Antibody variants against a Bacillaceae YqaI-like protein

The site on this YqaI-like protein posed a mixed chemical problem: acidic side chains, which are costly to remove from water without polar partners, lay among aromatic rings that offered nonpolar surface. The binder was an antibody Fv, numbered here sequentially along each chain. All structures and binding effects were computed by a model, and experiments might show otherwise.

Target sequence: MRDHPVIEQINRTGFPNMISQPVHAGIDYFGSEILAGDEIVIDENTGEVVLKENLEDYLVEVYEFRFTTAE

Starting design: VH: QVQLQESGPGLVKPSETLSLTCTVSGYSISSGGLKGWIRQPPGKGLEWIGSIFASGRTNYNPSLKTRVTISVDTSKNQFSLKLSSVTAADTAVYYCARNLRVPLESGLVLMSGGFIWGQGTMVTVSS VL: QSALTQPPSASGSPGQSVTISCTGTSSDPRFLERVSWYQQHPGKAPKLMIYEVSKRASGVPDRFSGSKSGNTASLTVSGLQAEDEADYYCSSRGLGPIFVFGGGTKLTVL

Computed backbone of the complex, before any changes:
């Protein structure tokens, strides 16, 4: 059940010492930690990376989206 | 035109709390955009104090974070800085700032990484 | 400790060009992807000149340009004029939502 120590290192730090580095800095636009296996969204227009769970906040913050209820 | 204006006491006694408010006009702060506070001691450079997102998420300069609180009041279109336990070292011009808002051809807006600044307010910490 | 290093001063004669450097750390190559430059005249608030490395803010003359090569961003001011005499600060977003400023460069027009 527990991941191999190398895998646990990747999951904690985002920077493996024996595996290729991730394409992200290990931190999303809001400062949340990105771990291996996390779902992410890459905004190709800005180059920003955000956790998928933070996408709505990102769209509001960076693009002025407004989330509301239809009548 | 978006404008920012700092307000608050210009003189604060040592050990007390510095409290400033930034009033934003020409734009609703609930619509997004990072809001920040920066200071500049006399004759010195710029120091980022902290920032707040529309969601209420805050990020503070690690050297100040134990003493800093930044908050938003969307009903007044304002955001605020509190800096506790001040000393003479906190004497500076204090600036509020926000992201540059860039309208795109698509009709969307992009909040840039650059800052638009208020005029600044001098705060002196002295007995 | 600033993670962005600028020369403390720069100078040029009217009509010439000057370049001000802003050097970051090499620990994250994306550190300089969103560099901004601010001009500050004495007693005034900083004014945004360049954002996102090379984009001019509204109303900024095209004699101000920005670029990046490796771990160094540069602000170039061509056709120097007396009003360009000011302090110039670079700024970037560090990892996550942390912001840093360079130490500033005093530009003198001779």
């Amino acid at each position: 059940m527990r991941d191999h120590p190398v895998i646990e290192q990747i999951n904690r730090t985002g920077f493996p010492n024996m595996i290729s580095q991730p394409v992200h800095a290990g931190i999303d636009y809001f400062g949340s930690e990105i771990l291996a296996g996390d779902e992410i969204v890459i905004d190709e227009n800005t180059g920003e990376v955000v956790l998928k769970e933070n996408l709505e906040d990102y769209l509001v913050e960076v693009y002025e989206f407004r989330f509301t209820t239809a009548e | 035109q978006v404008q920012l204006q700092e307000s608050g006491p210009g003189l604060v006694k040592p050990s007390e709390t510095l409290s400033l408010t930034c009033t934003v006009s020409g734009y609703s702060i609930s619509s997004g955009g990072l809001k920040g506070w920066i200071r500049q001691p006399p004759g010195k450079g710029l120091e980022w104090i902290g920032s707040i997102f529309a969601s209420g998420r805050t990020n503070y300069n690690p050297s100040l974070k134990t003493r800093v609180t930044i908050s938003v009041d969307t009903s007044k279109n304002q955001f605020s800085l509190k800096l506790s336990s001040v000393t003479a070292a906190d004497t500076a011009v204090y600036y509020c700032a926000r992201n540059l808002r860039v309208p795109l051809e698509s009709g969307l807006v992009l909040m840039s990484g650059g800052f638009i600044w208020g005029q600044g307010t001098m705060v002196t910490v002295s007995s | 400790q600033s993670a962005l290093t600028q020369p403390p001063s720069a100078s040029g004669s009217p009509g010439q060009s000057v370049t001000i450097s802003c050097t970051g750390t090499s620990s994250d190559p994306r550190f300089l992807e969103r560099v901004s430059w601010y001009q500050q005249h004495p007693g005034k608030a900083p004014k945004l000149m360049i954002y996102e490395v090379s984009k001019r803010a509204s109303g900024v003359p095209d004699r101000f340009s920005g670029s990046k090569s490796g771990n160094t961003a540069s602000l170039t001011v061509s056709g120097l004029q007396a009003e360009d005499e000011a302090d110039y600060y670079c700024s970037s977003r560090g990892l996550g939502p942390i912001f840093v400023f360079g130490g500033g460069t005093k530009l003198t027009v001779l």

Each variant was made from the working design, the best so far, and compared with it.

Variant 1. Heavy L110R replaced a CDR-H3 leucine that lay against target Thr46 and Tyr63. Predicted binding was improved, and the mutation was kept. Arginine retained both contacts, so the contacts alone did not explain the gain. Its long stem may have stood in for leucine while its charge suited the acidic surroundings.

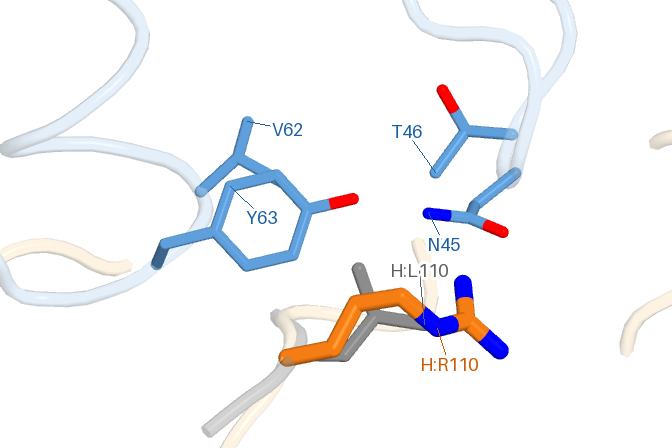
Heavy L110R near target Asn45, Thr46, Val62 and Tyr63, with the old side chain gray, the new one orange and target residues blue. Each close-up shows one of several predicted models, with close polar atoms joined by dashes; the text follows the consensus of the predictions, so the two can differ.

Variant 2. Heavy G33R altered a CDR-H1 glycine whose backbone hydrogen-bonded to target Glu61. Computed binding went down, and glycine stayed. Arg33 only grazed target Glu64, heavy residues 33 and 34 lost their bonds to Glu61, and heavy Phe53 left target Tyr29 and Phe30. Despite new contacts elsewhere, the bulky side chain probably prevented the loop's close approach.

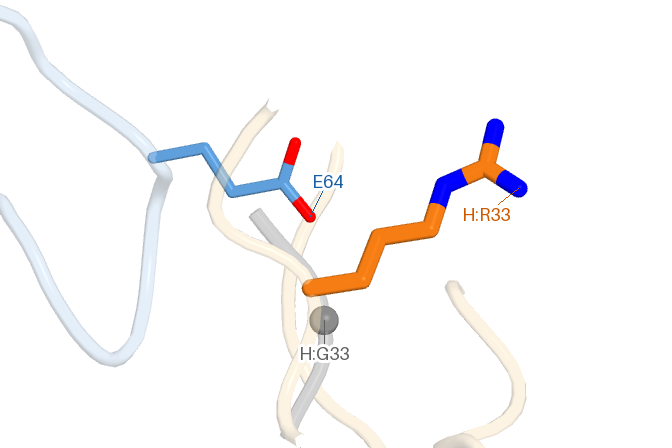
Heavy G33R near target Glu64, with the old binder laid onto the new pose.

Variant 3. Heavy Y27Q+F53Y+R101H was combined with light G96S. Heavy Phe53 had rested on target Tyr29, Phe30 and Glu61, and heavy Arg101 had formed a salt bridge with Glu64. Heavy Tyr27 had brushed Glu64, and light Gly96 had brushed Ile27, Phe30 and Gly31. The result was a large predicted loss, and the set was discarded. The variant could not be placed reliably on the target, leaving the cause unresolved.

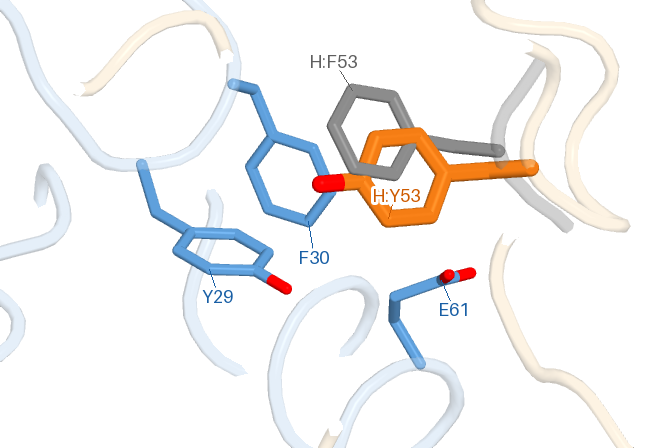
Heavy F53Y near target Tyr29, Phe30 and Glu61, with the variant laid onto the earlier design's pose.

Variant 4. Heavy V109K changed a CDR-H3 valine that leaned on target Glu64. This was predicted to diminish binding sharply and was not adopted. Lysine made no salt bridge and merely skimmed target Val62 and Tyr63, while heavy Met111 lost Glu64 and heavy Leu34 lost Glu61. The long, charged side chain may have unsettled the loop.

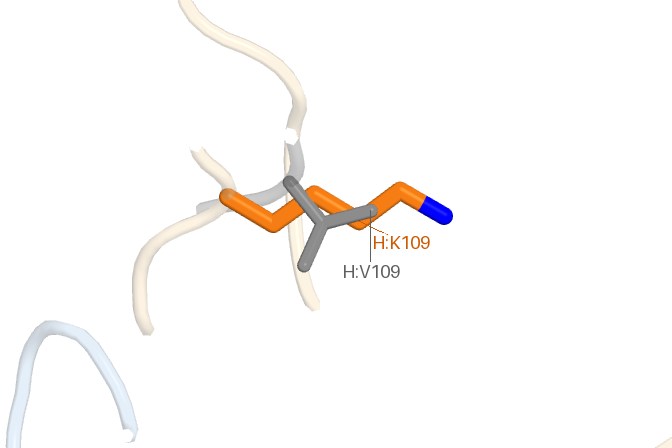
Heavy V109K, with the old binder laid onto the new pose and no target residue close enough to draw.

Variant 5. Heavy Y27F removed the hydroxyl from a CDR-H1 tyrosine in marginal contact with target Glu64. The variant was expected to be a stronger binder and became the working design. Phe27 had no persistent target contact, so any benefit was presumably indirect, perhaps through the shape of the loop.

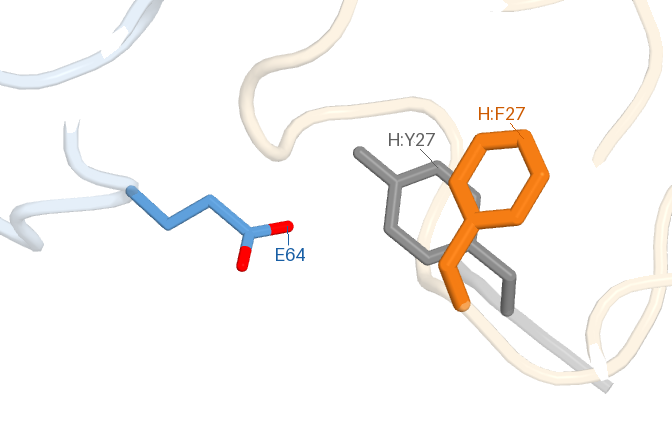
Heavy Y27F near target Glu64.

Variant 6. Heavy L100E+L104F+E105D+S106G changed four CDR-H3 residues, of which only Leu104 had reached the target, lightly touching Asn45 and Tyr63. Computed binding went up, and all four mutations were carried forward. Phe104 settled against both residues, while the other three positions still made no lasting contact. The broader ring plausibly covered this patch better, although its contribution was not isolated.

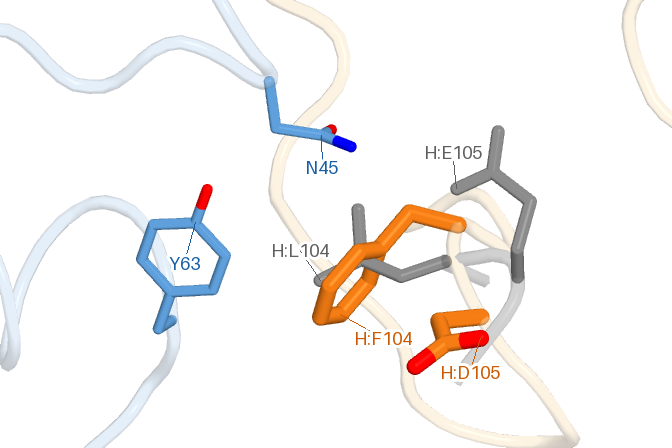
Heavy L104F+E105D near target Asn45 and Tyr63, with the old binder laid onto the new pose.

Variant 7. Heavy M111P accompanied light P29V+K55I+P97A. Heavy Met111 had formed a backbone hydrogen bond with target Val62 and packed against Val62 and Glu64. Light Pro29 and Pro97 had met target Pro22 and Phe30, respectively, while light Lys55 had no stable contact. Predicted binding was greatly reduced, and the set was dropped. Pro111 still touched Val62 but lost the bond, probably because proline lacks an amide hydrogen. Both light-chain contacts also vanished, as did several made by heavy Arg110, so the loss may have had several sources.

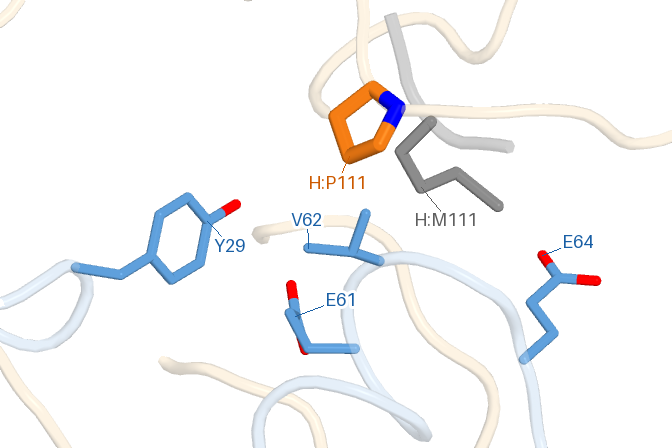
Heavy M111P near target Tyr29, Glu61, Val62 and Glu64.

Variant 8. Heavy K35R+E100L+F104L was paired with light F99Y. Of the original residues, only heavy Phe104 had steadily engaged the target, at Asn45 and Tyr63. A large predicted loss followed, and the working design stood. Leu104 held only Tyr63, and heavy Arg110 lost Thr46 and a hydrogen bond it had by then formed with Asn45. This was consistent with a preference for a ring at 104, but the other mutations could have altered the loops.

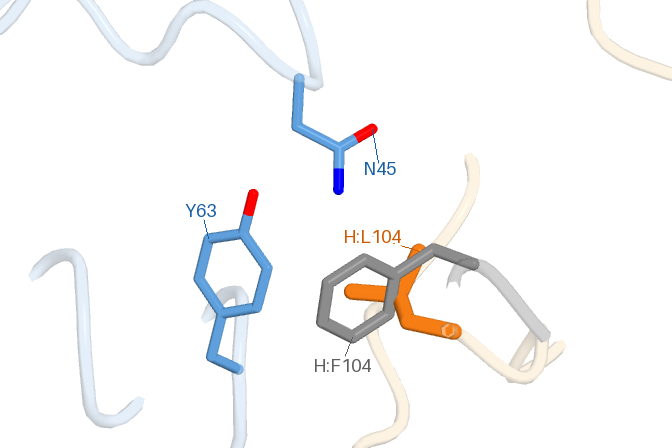
Heavy F104L near target Asn45 and Tyr63.

Variant 9. Heavy R101K was combined with light S27M+R30M+L95Y. Heavy Arg101 had paired with target Glu64, and light Arg30 had hydrogen-bonded to the backbone of Thr46 and Gly47. Light Leu95 had rested on Ala25, which light Ser27 just reached. Predicted binding was essentially unchanged, and nothing was retained. Lys101 preserved the salt bridge, Met30 touched Gly47 without the hydrogen bonds, and Tyr95 added target Ile27. Extra packing there and around Ala25 may have offset the missing bonds.

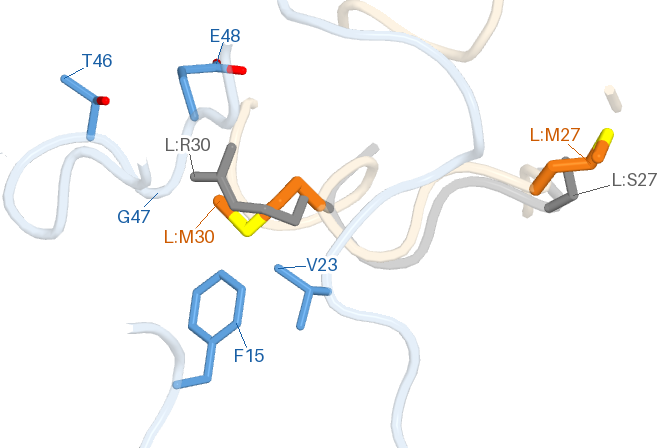
Light R30M+S27M near target Phe15, Val23, Thr46, Gly47 and Glu48.

Variant 10. Light R34E reversed the charge of a CDR-L1 arginine that formed a salt bridge with target Glu48. The variant was expected to be a weaker binder, so arginine remained. Glu34 placed a negative charge beside Glu48, and light Arg30 lost its hold on Thr46 and Gly47. Repulsion in place of attraction was the likely cause.

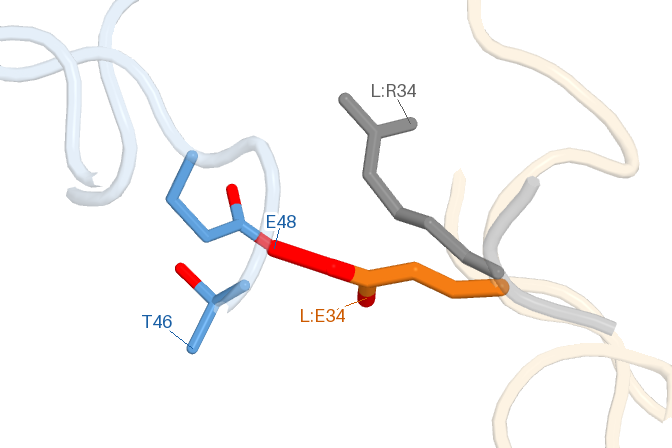
Light R34E near target Thr46 and Glu48.

Variant 11. Heavy F53L+A54S+F104Y came with light R30K. In the heavy chain, Phe53 had contacted target Tyr29, Phe30 and Glu61, the Ala54 backbone had bonded to Glu61, and Phe104 had covered Asn45 and Tyr63. Light Arg30 had bonded to Thr46 and Gly47. Computed binding went down steeply, and the set was rejected. Ser54 added a bond to Glu61 and Tyr104 kept its contacts, but Leu53 lost Tyr29 and Lys30 lost its hydrogen bonds. Heavy Arg57 also released target Asn54 and Asp57. These losses may have acted together.

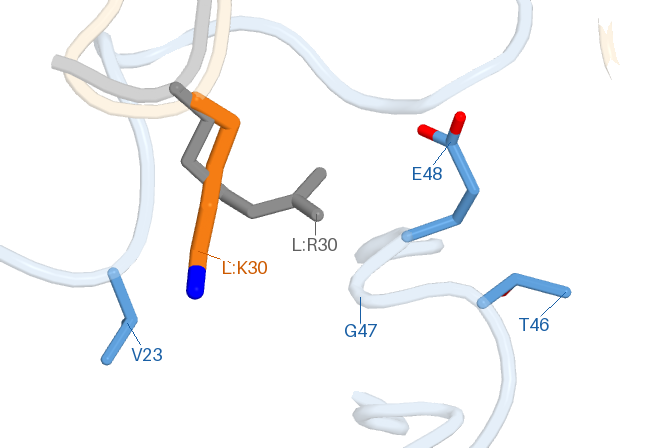
Light R30K near target Val23, Thr46, Gly47 and Glu48.

Variant 12. Heavy S55M lengthened a CDR-H2 serine that grazed target Asp57. Predicted binding stayed about level, and serine was retained. Met55 packed against Asp57, while heavy Arg57 exchanged its bonds to Asn54 and Asp57 for hydrogen bonds to target Ser32 and the Phe30 backbone. The gains and losses apparently balanced.

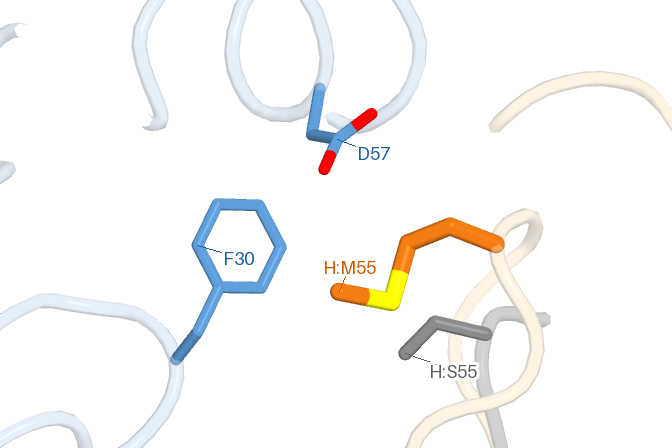
Heavy S55M near target Phe30 and Asp57.

Variant 13. Light G96D replaced a CDR-L3 glycine that skirted target Ile27, Phe30 and Gly31. There was no appreciable predicted change, and the mutation was set aside. Aspartate touched the same residues just as faintly, suggesting that this uncharged edge of the site neither rewarded nor penalized it.

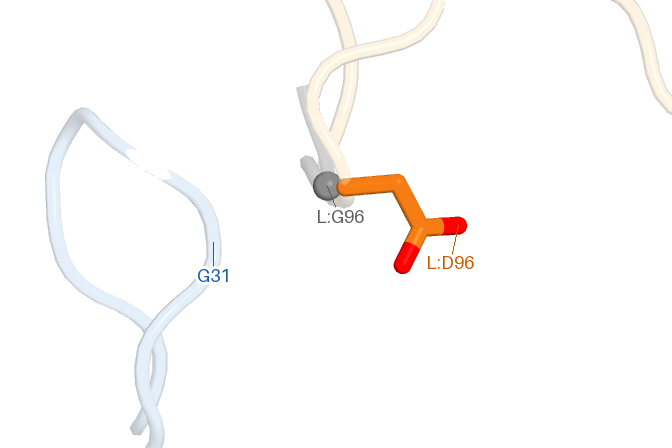
Light G96D near target Gly31.

Variant 14. Heavy F53H exchanged the CDR-H2 ring that sat against target Tyr29, Phe30 and Glu61. Predicted binding was reduced, and phenylalanine stayed. His53 kept Phe30 and Glu61 but lost Tyr29, as leucine had. The smaller, more polar ring probably filled this aromatic patch less well.

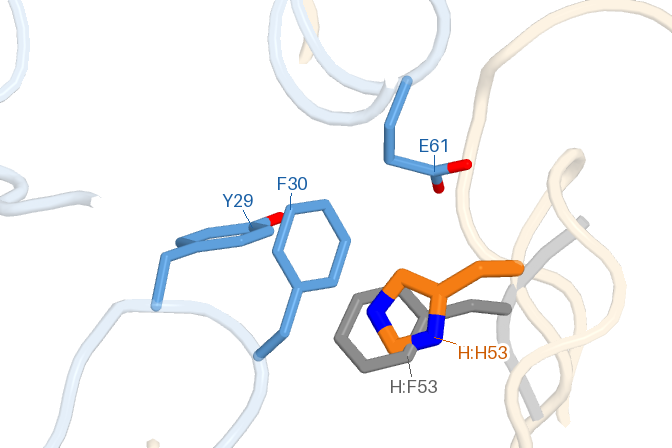
Heavy F53H near target Tyr29, Phe30 and Glu61.

Variant 15. Heavy L34Q+V109I+R110S was joined by light R34Y. Heavy Leu34 had bonded through its backbone to target Glu61, and heavy Val109 had brushed Tyr63 and Glu64. Heavy Arg110 had engaged Asn45, Thr46, Val62 and Tyr63, and light Arg34 had paired with Glu48. The combination was predicted to diminish binding greatly and was discarded. The binder shifted, all four new residues made only faint contact, and heavy Arg98 lost its salt bridge with Glu64. Removing two interface arginines plausibly contributed, though neither was isolated here.

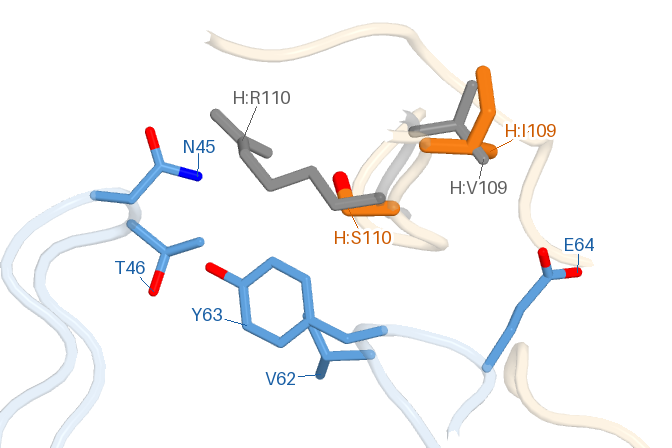
Heavy R110S+V109I near target Asn45, Thr46, Val62, Tyr63 and Glu64.

The best design overall was variant 6, carrying heavy Y27F+L100E+L104F+E105D+S106G+L110R and the original light chain. Its interface was modelled with confidence, and it was expected to be a much stronger binder than the starting design.

Final design: VH: QVQLQESGPGLVKPSETLSLTCTVSGFSISSGGLKGWIRQPPGKGLEWIGSIFASGRTNYNPSLKTRVTISVDTSKNQFSLKLSSVTAADTAVYYCARNERVPFDGGLVRMSGGFIWGQGTMVTVSS VL: QSALTQPPSASGSPGQSVTISCTGTSSDPRFLERVSWYQQHPGKAPKLMIYEVSKRASGVPDRFSGSKSGNTASLTVSGLQAEDEADYYCSSRGLGPIFVFGGGTKLTVL

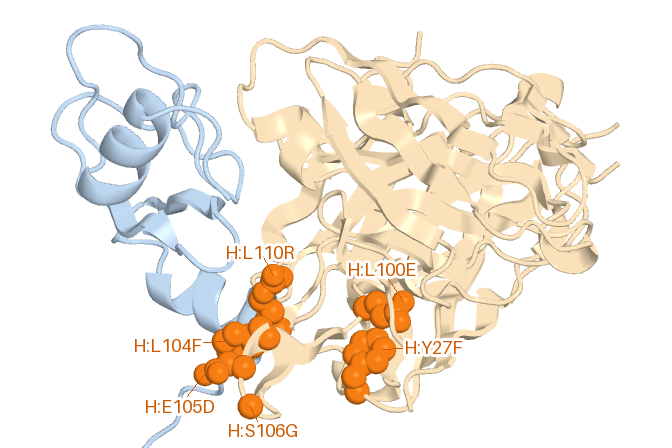
The final complex, with the target pale blue, the binder pale orange and side chains that differ from the start as orange spheres.

For this target, the predictions favored positive side chains placed to meet particular acids: light Arg34 and Arg93 at Glu48, and heavy Arg98 and Arg101 at Glu64, where Lys101 also kept the salt bridge. Target Glu61 and Val62 were held by backbone hydrogen bonds from heavy Gly33, Leu34, Ala54 and Met111, which argued for preserving glycine at 33 and avoiding proline at 111.

The aromatic patches favored phenylalanine at heavy 53, against target Tyr29 and Phe30, and, less certainly, at heavy 104, beside Tyr63. Arginine was preferred to leucine at heavy 110, and phenylalanine to tyrosine at heavy 27, while heavy 55 and light 96 tolerated the substitutions tried. The predictions disfavored an acid facing Glu48, histidine at heavy 53, and positive residues at heavy 33 or 109, where added charge found no salt bridge and disturbed existing contacts.